The target is a bacterial TPM domain-containing protein.

Target sequence: MSTARNFFTEQEKQRLKSAIKEAENNTSGEIRVHIEQKCGEDVLDRAAFLFGQLKMHETKLRNGVLFYLAISDHKFAILGDLGINNKVPEGFWDEIKDDLLENFKAGAFTEGLEKGIIKAGNQLKSHFPLADDDENELDDDITFDDEKA

Starting minibinder sequence: QLKYGDLTSDEQWELEKDLFIAAAKAVFKVEKERGRKLTKKEKKEVKEEVYKNFPGGEELPPYYFMYAVVN

Computed backbone of the complex, before any changes:
């Protein structure tokens, strides 16, 4: 049985990191992906807690987006902070949810996450473009629960 | 009554988080009961009712709302 970290190949993890980097290109918004093996609590409660732990509410424009996945429990959540949520078109988050669900049912986890990340990035670029003096992102964009051998 | 502007930064985040969770779960419950997704107007009405009854919630603008989708 794989751990959350081992569920994805190194190539798949690199694909996701590249998608996040591309999605965050030319925007002040931040995208984070947190992947766990199981979620022992309500998925919204867990995702909201992680949003705070990752300091995603601390962006100046409240434009952080968290993708949360619990692999074995088949649970996920997408959280958009109030700044980006105030700008996206009606049904935007539900469209991403439906796309993720379709891909996850087909076993295409990396592809589904990749597509959702890019969709979120497009909205961030459109509504929160970088100013000329903005800094590059340097932090890890994917986190996992603790790995066990 | 608590006033949002009198809270510390940490308290403001916790209130926003708690209120967001309560409002999102209320919408999910109504959607489950009705067997369909709510419209934007229906979601706003449900969320506003939660805000009305939540300590400090009436001081937050209703359109300043985090969003969640879950499965």
């Amino acid at each position: 049985m794989s751990t959350a970290r081992n569920f994805f190949t190194e190539q798949e993890k690199q694909r996701l990191k590249s998608a996040i980097k591309e999605a965050e290109n030319n925007t002040s918004g931040e995208i984070r992906v947190h992947i766990e093996q199981k979620c022992g609590e309500d998925v919204l409660d867990r995702a909201a807690f992680l949003f705070g732990q990752l300091k995603m509410h601390e962006t100046k424009l409240r434009n952080g987006v968290l993708f949360y996945l619990a692999i074995s429990d088949h649970k996920f959540a997408i959280l958009g902070d109030l700044g980006i949520n105030n700008k996206v078109p009606e049904g935007f988050w539900d469209e991403i949810k439906d796309d993720l669900l379709e891909n996850f049912k087909a076993g295409a986890f990396t592809e589904g996450l990749e597509k959702g990340i890019i969709k979120a990035g497009n909205q961030l670029k459109s509504h929160f473009p970088l100013a000329d003096d903005d800094e590059n992102e340097l932090d890890d964009d994917i986190t996992f629960d603790d790995e066990k051998a | 009554q608590l006033k949002y502007g009198d809270l510390t930064s940490d308290e403001q985040w916790e209130l926003e988080k708690d209120l967001f969770i309560a409002a999102a779960k209320a919408v999910f419950k109504v959607e489950k009961e009705r067997g369909r997704k709510l419209t934007k107007k229906e979601k706003k009405e449900v969320k506003e009712e939660v805000y009305k009854n939540f300590p400090g919630g009436e001081e937050l603008p209703p359109y300043y709302f985090m969003y969640a989708v879950v499965n």

Every complex described here is modelled, and every binding outcome is a prediction from those models rather than a measurement.

## Candidate 1: K17E

With K17E in the binder's first helix, predicted binding drops. Both lysine and glutamate rest against target A48, and binder F20 gains contact with that residue, so the contacts do not explain the loss. One possibility is charge: target D45 lies a helical turn from A48 and may favor a positive neighbor. The starting design remains the incumbent, the best design so far.

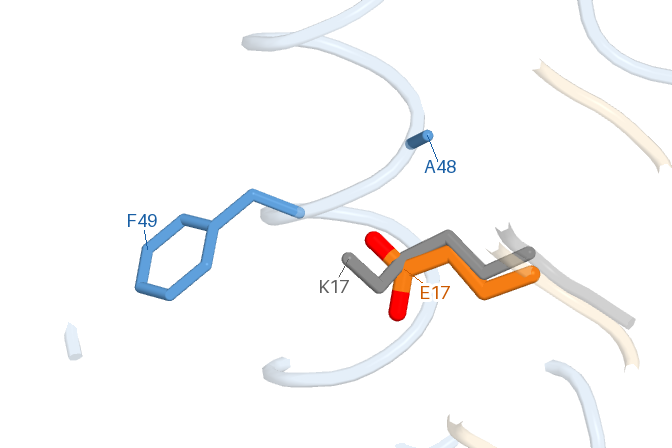
K17E beside target A48 and F49, with the old side chain gray, the new one orange and target residues blue. Each close-up shows one of several predicted models, with close polar atoms joined by dashes; the description keeps to bonds found in a majority of the models.

## Candidate 2: Y63D and Y64D

The loop mutations Y63D and Y64D are predicted to make a better binder. Binder position 63 has no lasting contact with the target before or after. At position 64, a tyrosine lying against target L82 becomes an aspartate that hydrogen-bonds to target N86. That bond may contribute, but the two mutations are not tested separately. Both carry forward in the new incumbent.

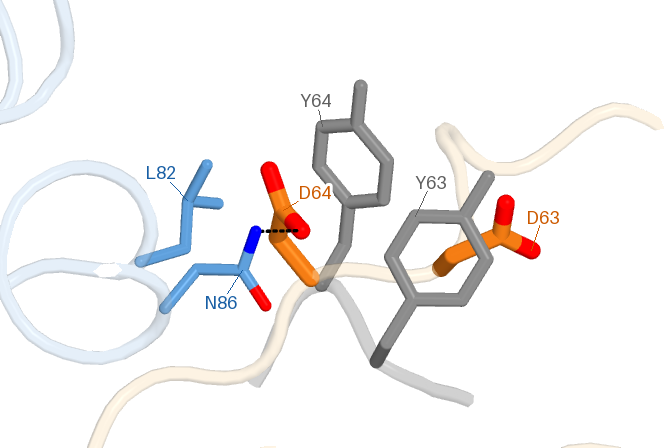
Y63D and Y64D, with target L82 and N86.

## Candidate 3: K17Y and K40W

After K17Y in the first helix and K40W in the second, modelled binding deteriorates sharply. In the incumbent, binder K17 meets target A48, while binder K40 only grazes target V88 and E90. With both flexible, charged residues replaced by bulky aromatics, the binder cannot be placed reliably, so there are no new contacts to interpret. The pair is discarded.

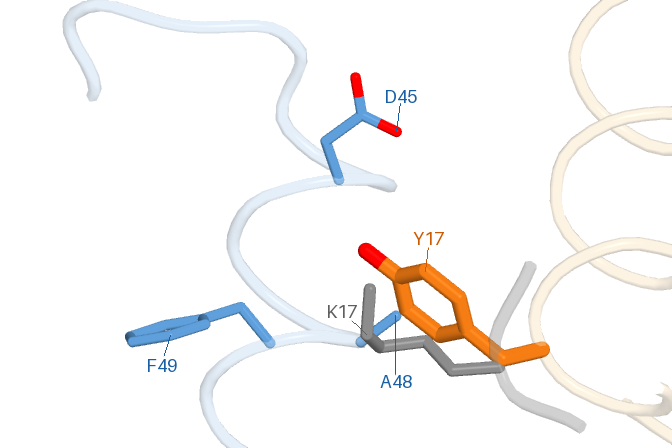
K17Y, with target D45, A48 and F49.

## Candidate 4: K17E

The K17E variant, now built on the two loop aspartates, is predicted to perform far worse than the incumbent. The glutamate only brushes target A48 and F49, and binder K25 loses its salt bridge to target D42. A second loss from this mutation alone supports the idea that this face of the helix needs positive charge near the target's aspartates. Lysine stays.

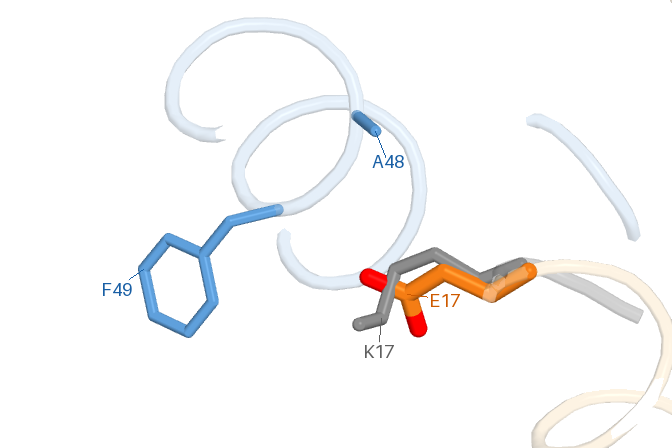
K17E, with target A48 and F49.

## Candidate 5: F28Y and M66H

Together, F28Y and M66H are computed to be strongly affinity-reducing. Position 28, in the binder's first helix, skims target L44 with either ring. In the loop, binder M66 sits against target F51 and D81, whereas histidine makes only faint contact with target G80 and N85. Binder K25 loses its salt bridge to target D42, and binder A68 and V69 lose their packing against target L79 and I78. The larger local change is at position 66, although neither mutation is isolated. Neither is kept.

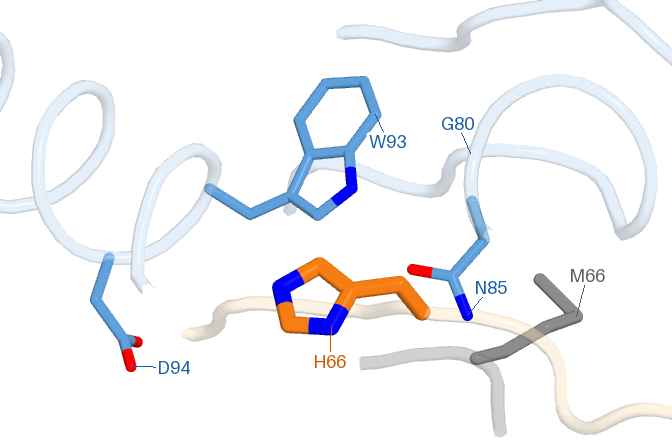
M66H, with the old binder overlaid on the new pose near target G80, N85, W93 and D94.

## Candidate 6: F65L and V70R

For F65L in the loop and V70R in the binder's strand, predicted binding is lower. Leucine gives up the backbone hydrogen bond from binder F65 to target N85 and only grazes target L82. Arginine keeps the valine's contacts with target V43 and L44 and adds a salt bridge to D42, but loses target A77 and the backbone hydrogen bond to K97. Binder N71 also trades its backbone pairing with target F76 for a different hydrogen bond. The new salt bridge apparently cannot offset the combined losses, and the incumbent stands.

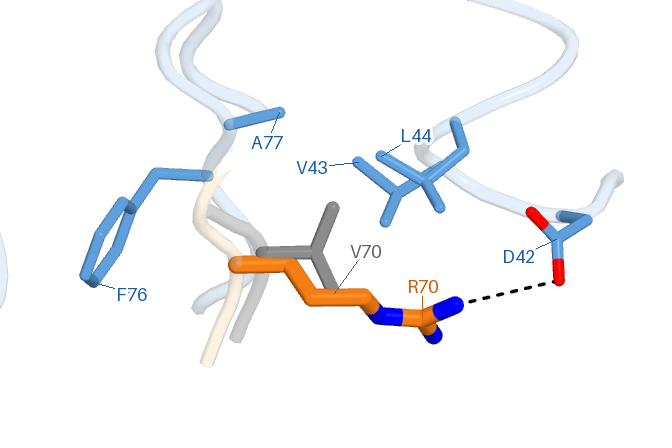
V70R, with target D42, V43, L44, F76 and A77.

## Candidate 7: W13T

Given W13T in the first helix, expected binding drops steeply. Binder W13 lays its broad ring against target F51, G52 and H57, while the threonine variant yields no trustworthy bound arrangement. Glycine has no side chain, so target G52 plausibly leaves a flat surface that a ring can cover and threonine cannot. Tryptophan stays.

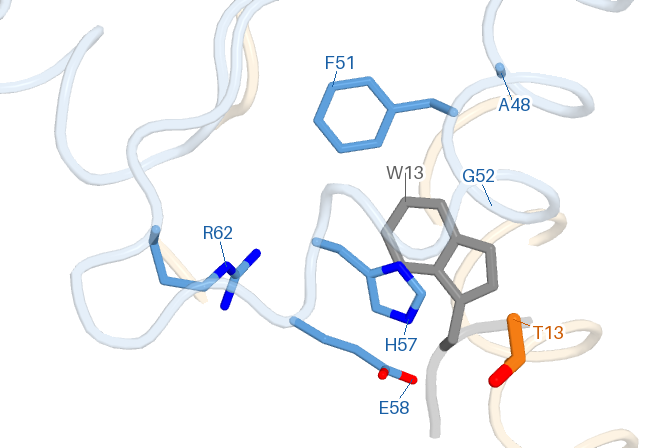
W13T, with target residues including F51, G52 and H57.

## Candidate 8: K43I

K43I, in the second helix, is predicted to be a neutral change. Binder K43 only just reaches target D94 in the incumbent, and isoleucine makes no consistent contact. Elsewhere, binder K40 gains a hydrogen bond to the backbone of target V88, while binder V70 loses one to target K97. The marginal lysine contact seems dispensable, but the mutation is not adopted.

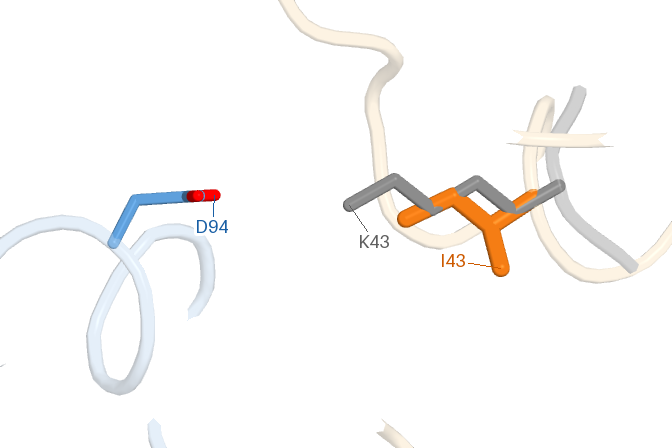
K43I, with target D94.

## Candidate 9: K17E and P62K

After K17E and the loop mutation P62K, computed binding deteriorates greatly. Binder E17 still meets target A48, position 62 stays out of the interface, and binder D10 gains a hydrogen bond to target H57. These contacts do not account for the result. It agrees with the earlier charge reversals at position 17, though removing a proline could also loosen the loop. Both mutations are dropped.

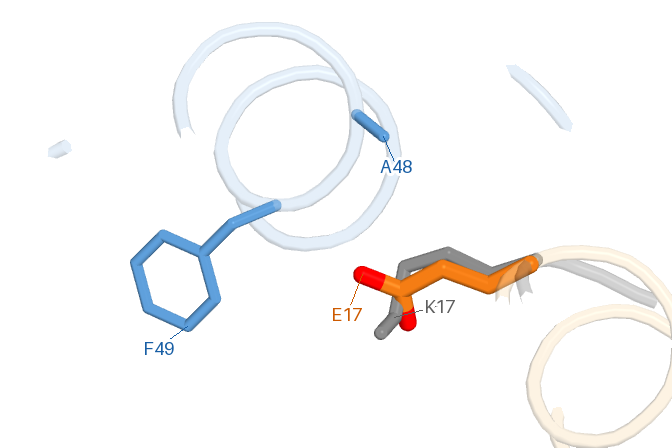
K17E, with target A48 and F49.

## Candidate 10: W13Y and V70W

The variant with W13Y and V70W is predicted to perform worse than the incumbent. Tyrosine preserves the contacts with target F51, G52 and H57 and adds a hydrogen bond to the backbone of target A48. The new tryptophan at position 70 leaves the valine's site by target V43, L44 and A77 for a patch that includes target H74, F76, F104 and F109. Binder F20 and M66 lose contact with target L79 and D81, respectively, and binder E16 comes close to the like-charged D81. The bulky ring may be displacing the strand, but the tyrosine could share responsibility. The incumbent stands.

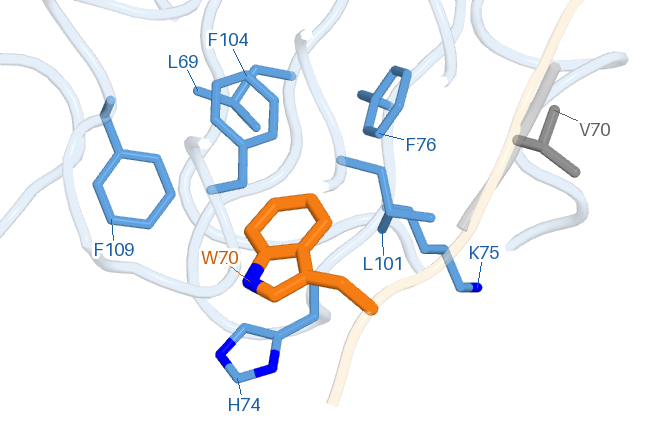
V70W, with the old binder overlaid on the new pose near target H74, K75, F76, F104 and F109.

## Candidate 11: A22K

A22K is modelled as affinity-neutral. Neither alanine nor lysine engages the target from this position in the first helix, which probably explains why the extra length and charge are tolerated. The mutation is not carried forward.

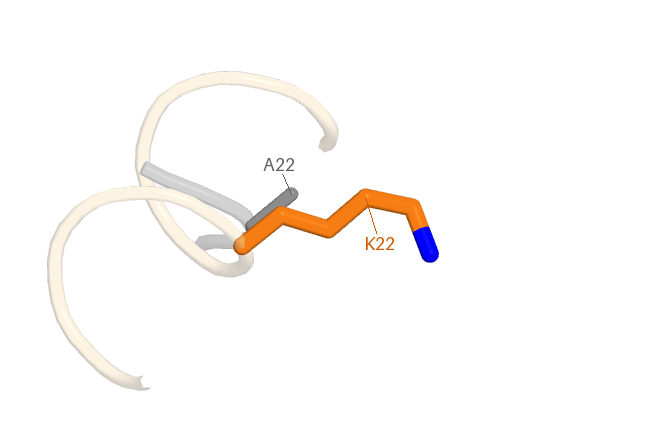
A22K, with no target residue near enough to draw.

## Candidate 12: D6E

For D6E, predicted binding holds steady. The mutation lengthens an acidic side chain by one carbon in a loop near the binder's N terminus, where neither version has a persistent target partner. The incumbent is unchanged.

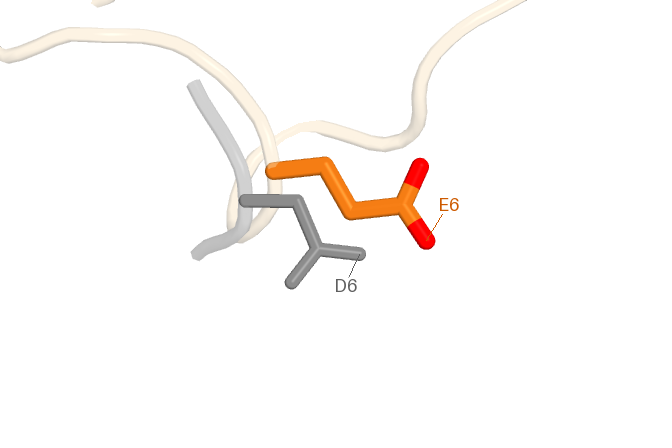
D6E, with no target residue within drawing range.

## Candidate 13: V69G and N71T

With V69G and N71T in the binder's strand, expected binding stays level. Glycine gives up the valine's side-chain contacts with target I78, W93, D94 and K97, yet keeps the backbone pairing with I78. Threonine retains both backbone pairing and packing with target F76, and its additional hydrogen bond goes to that residue's backbone, where asparagine's went to target H74. This suggests that main-chain pairing matters more here than the valine side chain, although threonine may be compensating. Neither mutation is kept.

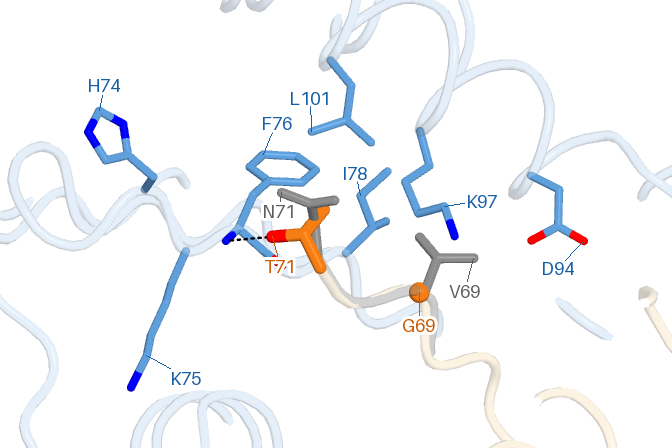
V69G and N71T, with target residues including H74, F76, I78, D94 and K97.

## Candidate 14: Y67I and A68K

The strand mutations Y67I and A68K are predicted to make a much worse binder. Binder Y67 pairs its backbone with target G80 and lies against target N85 and W93, while binder A68 fits against target L79. Both replacements make only glancing contacts, and binder V70 loses its hold on target L44 and K97. Removing the ring, or forcing a long charged side chain against a leucine, could unseat the strand. The pair is discarded.

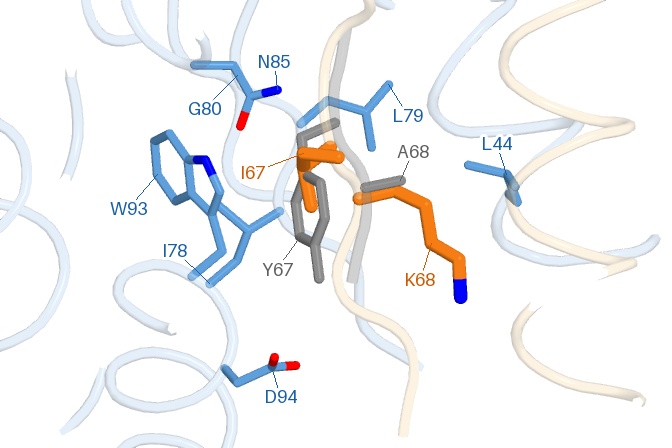
Y67I and A68K, with target residues including I78, L79, G80, N85 and W93.

## Candidate 15: M66Q

After M66Q, modelled binding remains comparable, although the pose shifts. Glutamine leaves the methionine's site at target F51 and D81, contacts target I84 and W93, and hydrogen-bonds to W93. It also takes over the backbone pairing with target G80 from binder Y67, while binder F65 moves against target L79 and D81. These gains appear to balance the losses, which include the salt bridge from binder K25 to target D42. The incumbent keeps methionine.

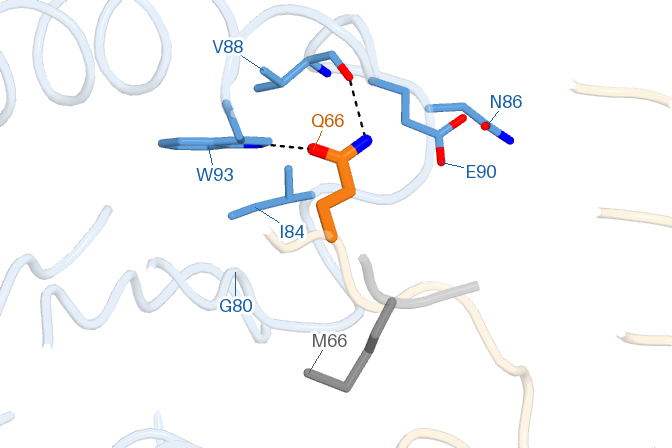
M66Q, with the old binder overlaid on the new pose near target G80, I84 and W93.

## Candidate 16: K47F

The K47F variant is predicted to perform far better than the incumbent. Neither residue at this second-helix position makes sustained contact with the target, so the effect appears indirect. Binder F28 now settles against target L44, and binder K40 hydrogen-bonds to the backbones of target N85 and V88, while binder Y67 loses its contact with N85. Phenylalanine may improve the binder's own packing and so position its helices better, though the contacts do not establish this. K47F joins the two aspartates in the new incumbent.

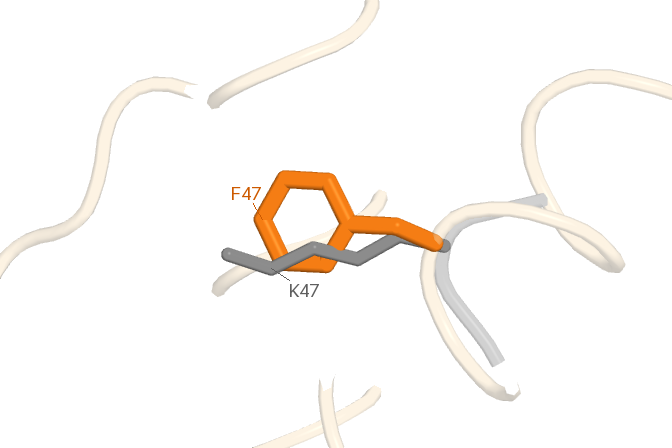
K47F, with no target residue close enough to show.

## Candidate 17: W13N

W13N is computed to be strongly affinity-reducing. Asparagine still reaches target H57 but loses F51 and G52, and binder I21 comes away from target L44. As with threonine, a small polar side chain seems unable to cover the surface that tryptophan spans. The mutation is rejected.

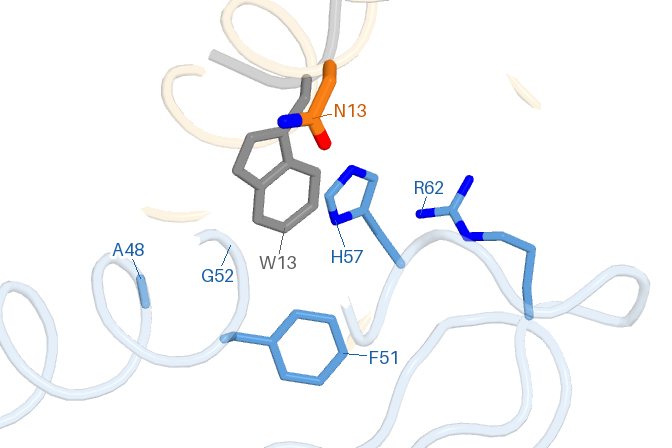
W13N, with target A48, F51, G52, H57 and R62.

## Candidate 18: M66L

For M66L, predicted binding is much lower. Leucine keeps the contacts with target F51 and D81, but in the first helix binder F20 loses target A48, binder F28 loses target L44, and binder K25 loses its salt bridge to target D42. A branched side chain in the methionine's site may nudge the helix out of place, whereas the unbranched glutamine finds another arrangement. Methionine stays.

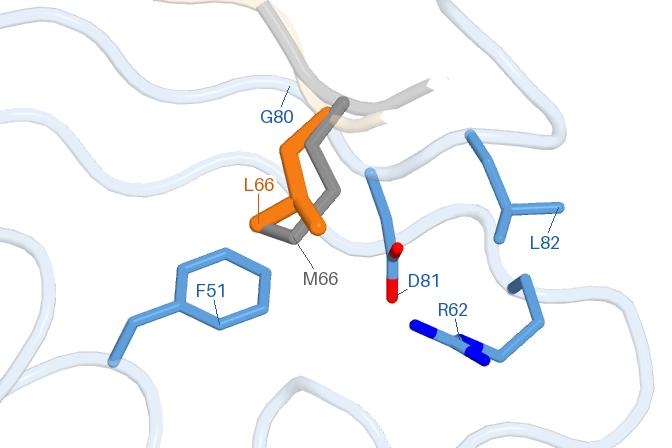
M66L, with target F51, R62, G80, D81 and L82.

## What the predictions favor

The best design carries Y63D, Y64D and K47F, and is predicted to bind far better than the start, with a confidently modelled interface.

Final sequence: QLKYGDLTSDEQWELEKDLFIAAAKAVFKVEKERGRKLTKKEKKEVFEEVYKNFPGGEELPPDDFMYAVVN

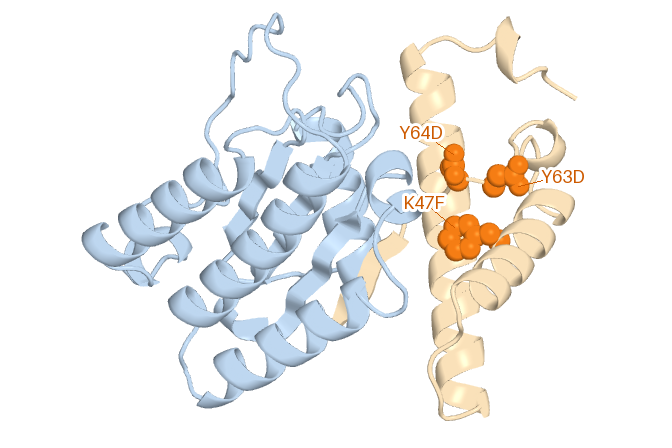
The final complex, with the target pale blue, the binder pale orange and the side chains changed by K47F, Y63D and Y64D as orange spheres.

The predictions favor a binder that combines a helix and a strand. The helix needs a large aromatic at position 13 to cover target F51, G52 and H57, and lysine is preferred at 17. Binder F20, I21 and F28 supply hydrophobic contact around target L44, while binder E16 pairs with target R62 and binder K25 with target D42 and D45, although none of these five binder positions is tested alone.

The binder's strand pairs through its backbone at positions 67, 69 and 71 with target G80, I78 and F76. Paired mutations suggest keeping tyrosine at 67 and compact hydrophobic residues at 68 and 70, with more freedom at 69 and 71. In the preceding loop, the models favor the aspartate pair at 63 and 64 and a flexible, unbranched side chain at 66. Away from direct contact, they favor phenylalanine at 47.

The changes to avoid in the binder are small polar residues at 13, glutamate at 17, leucine at 66 and, less certainly, long or bulky side chains at 68 and 70.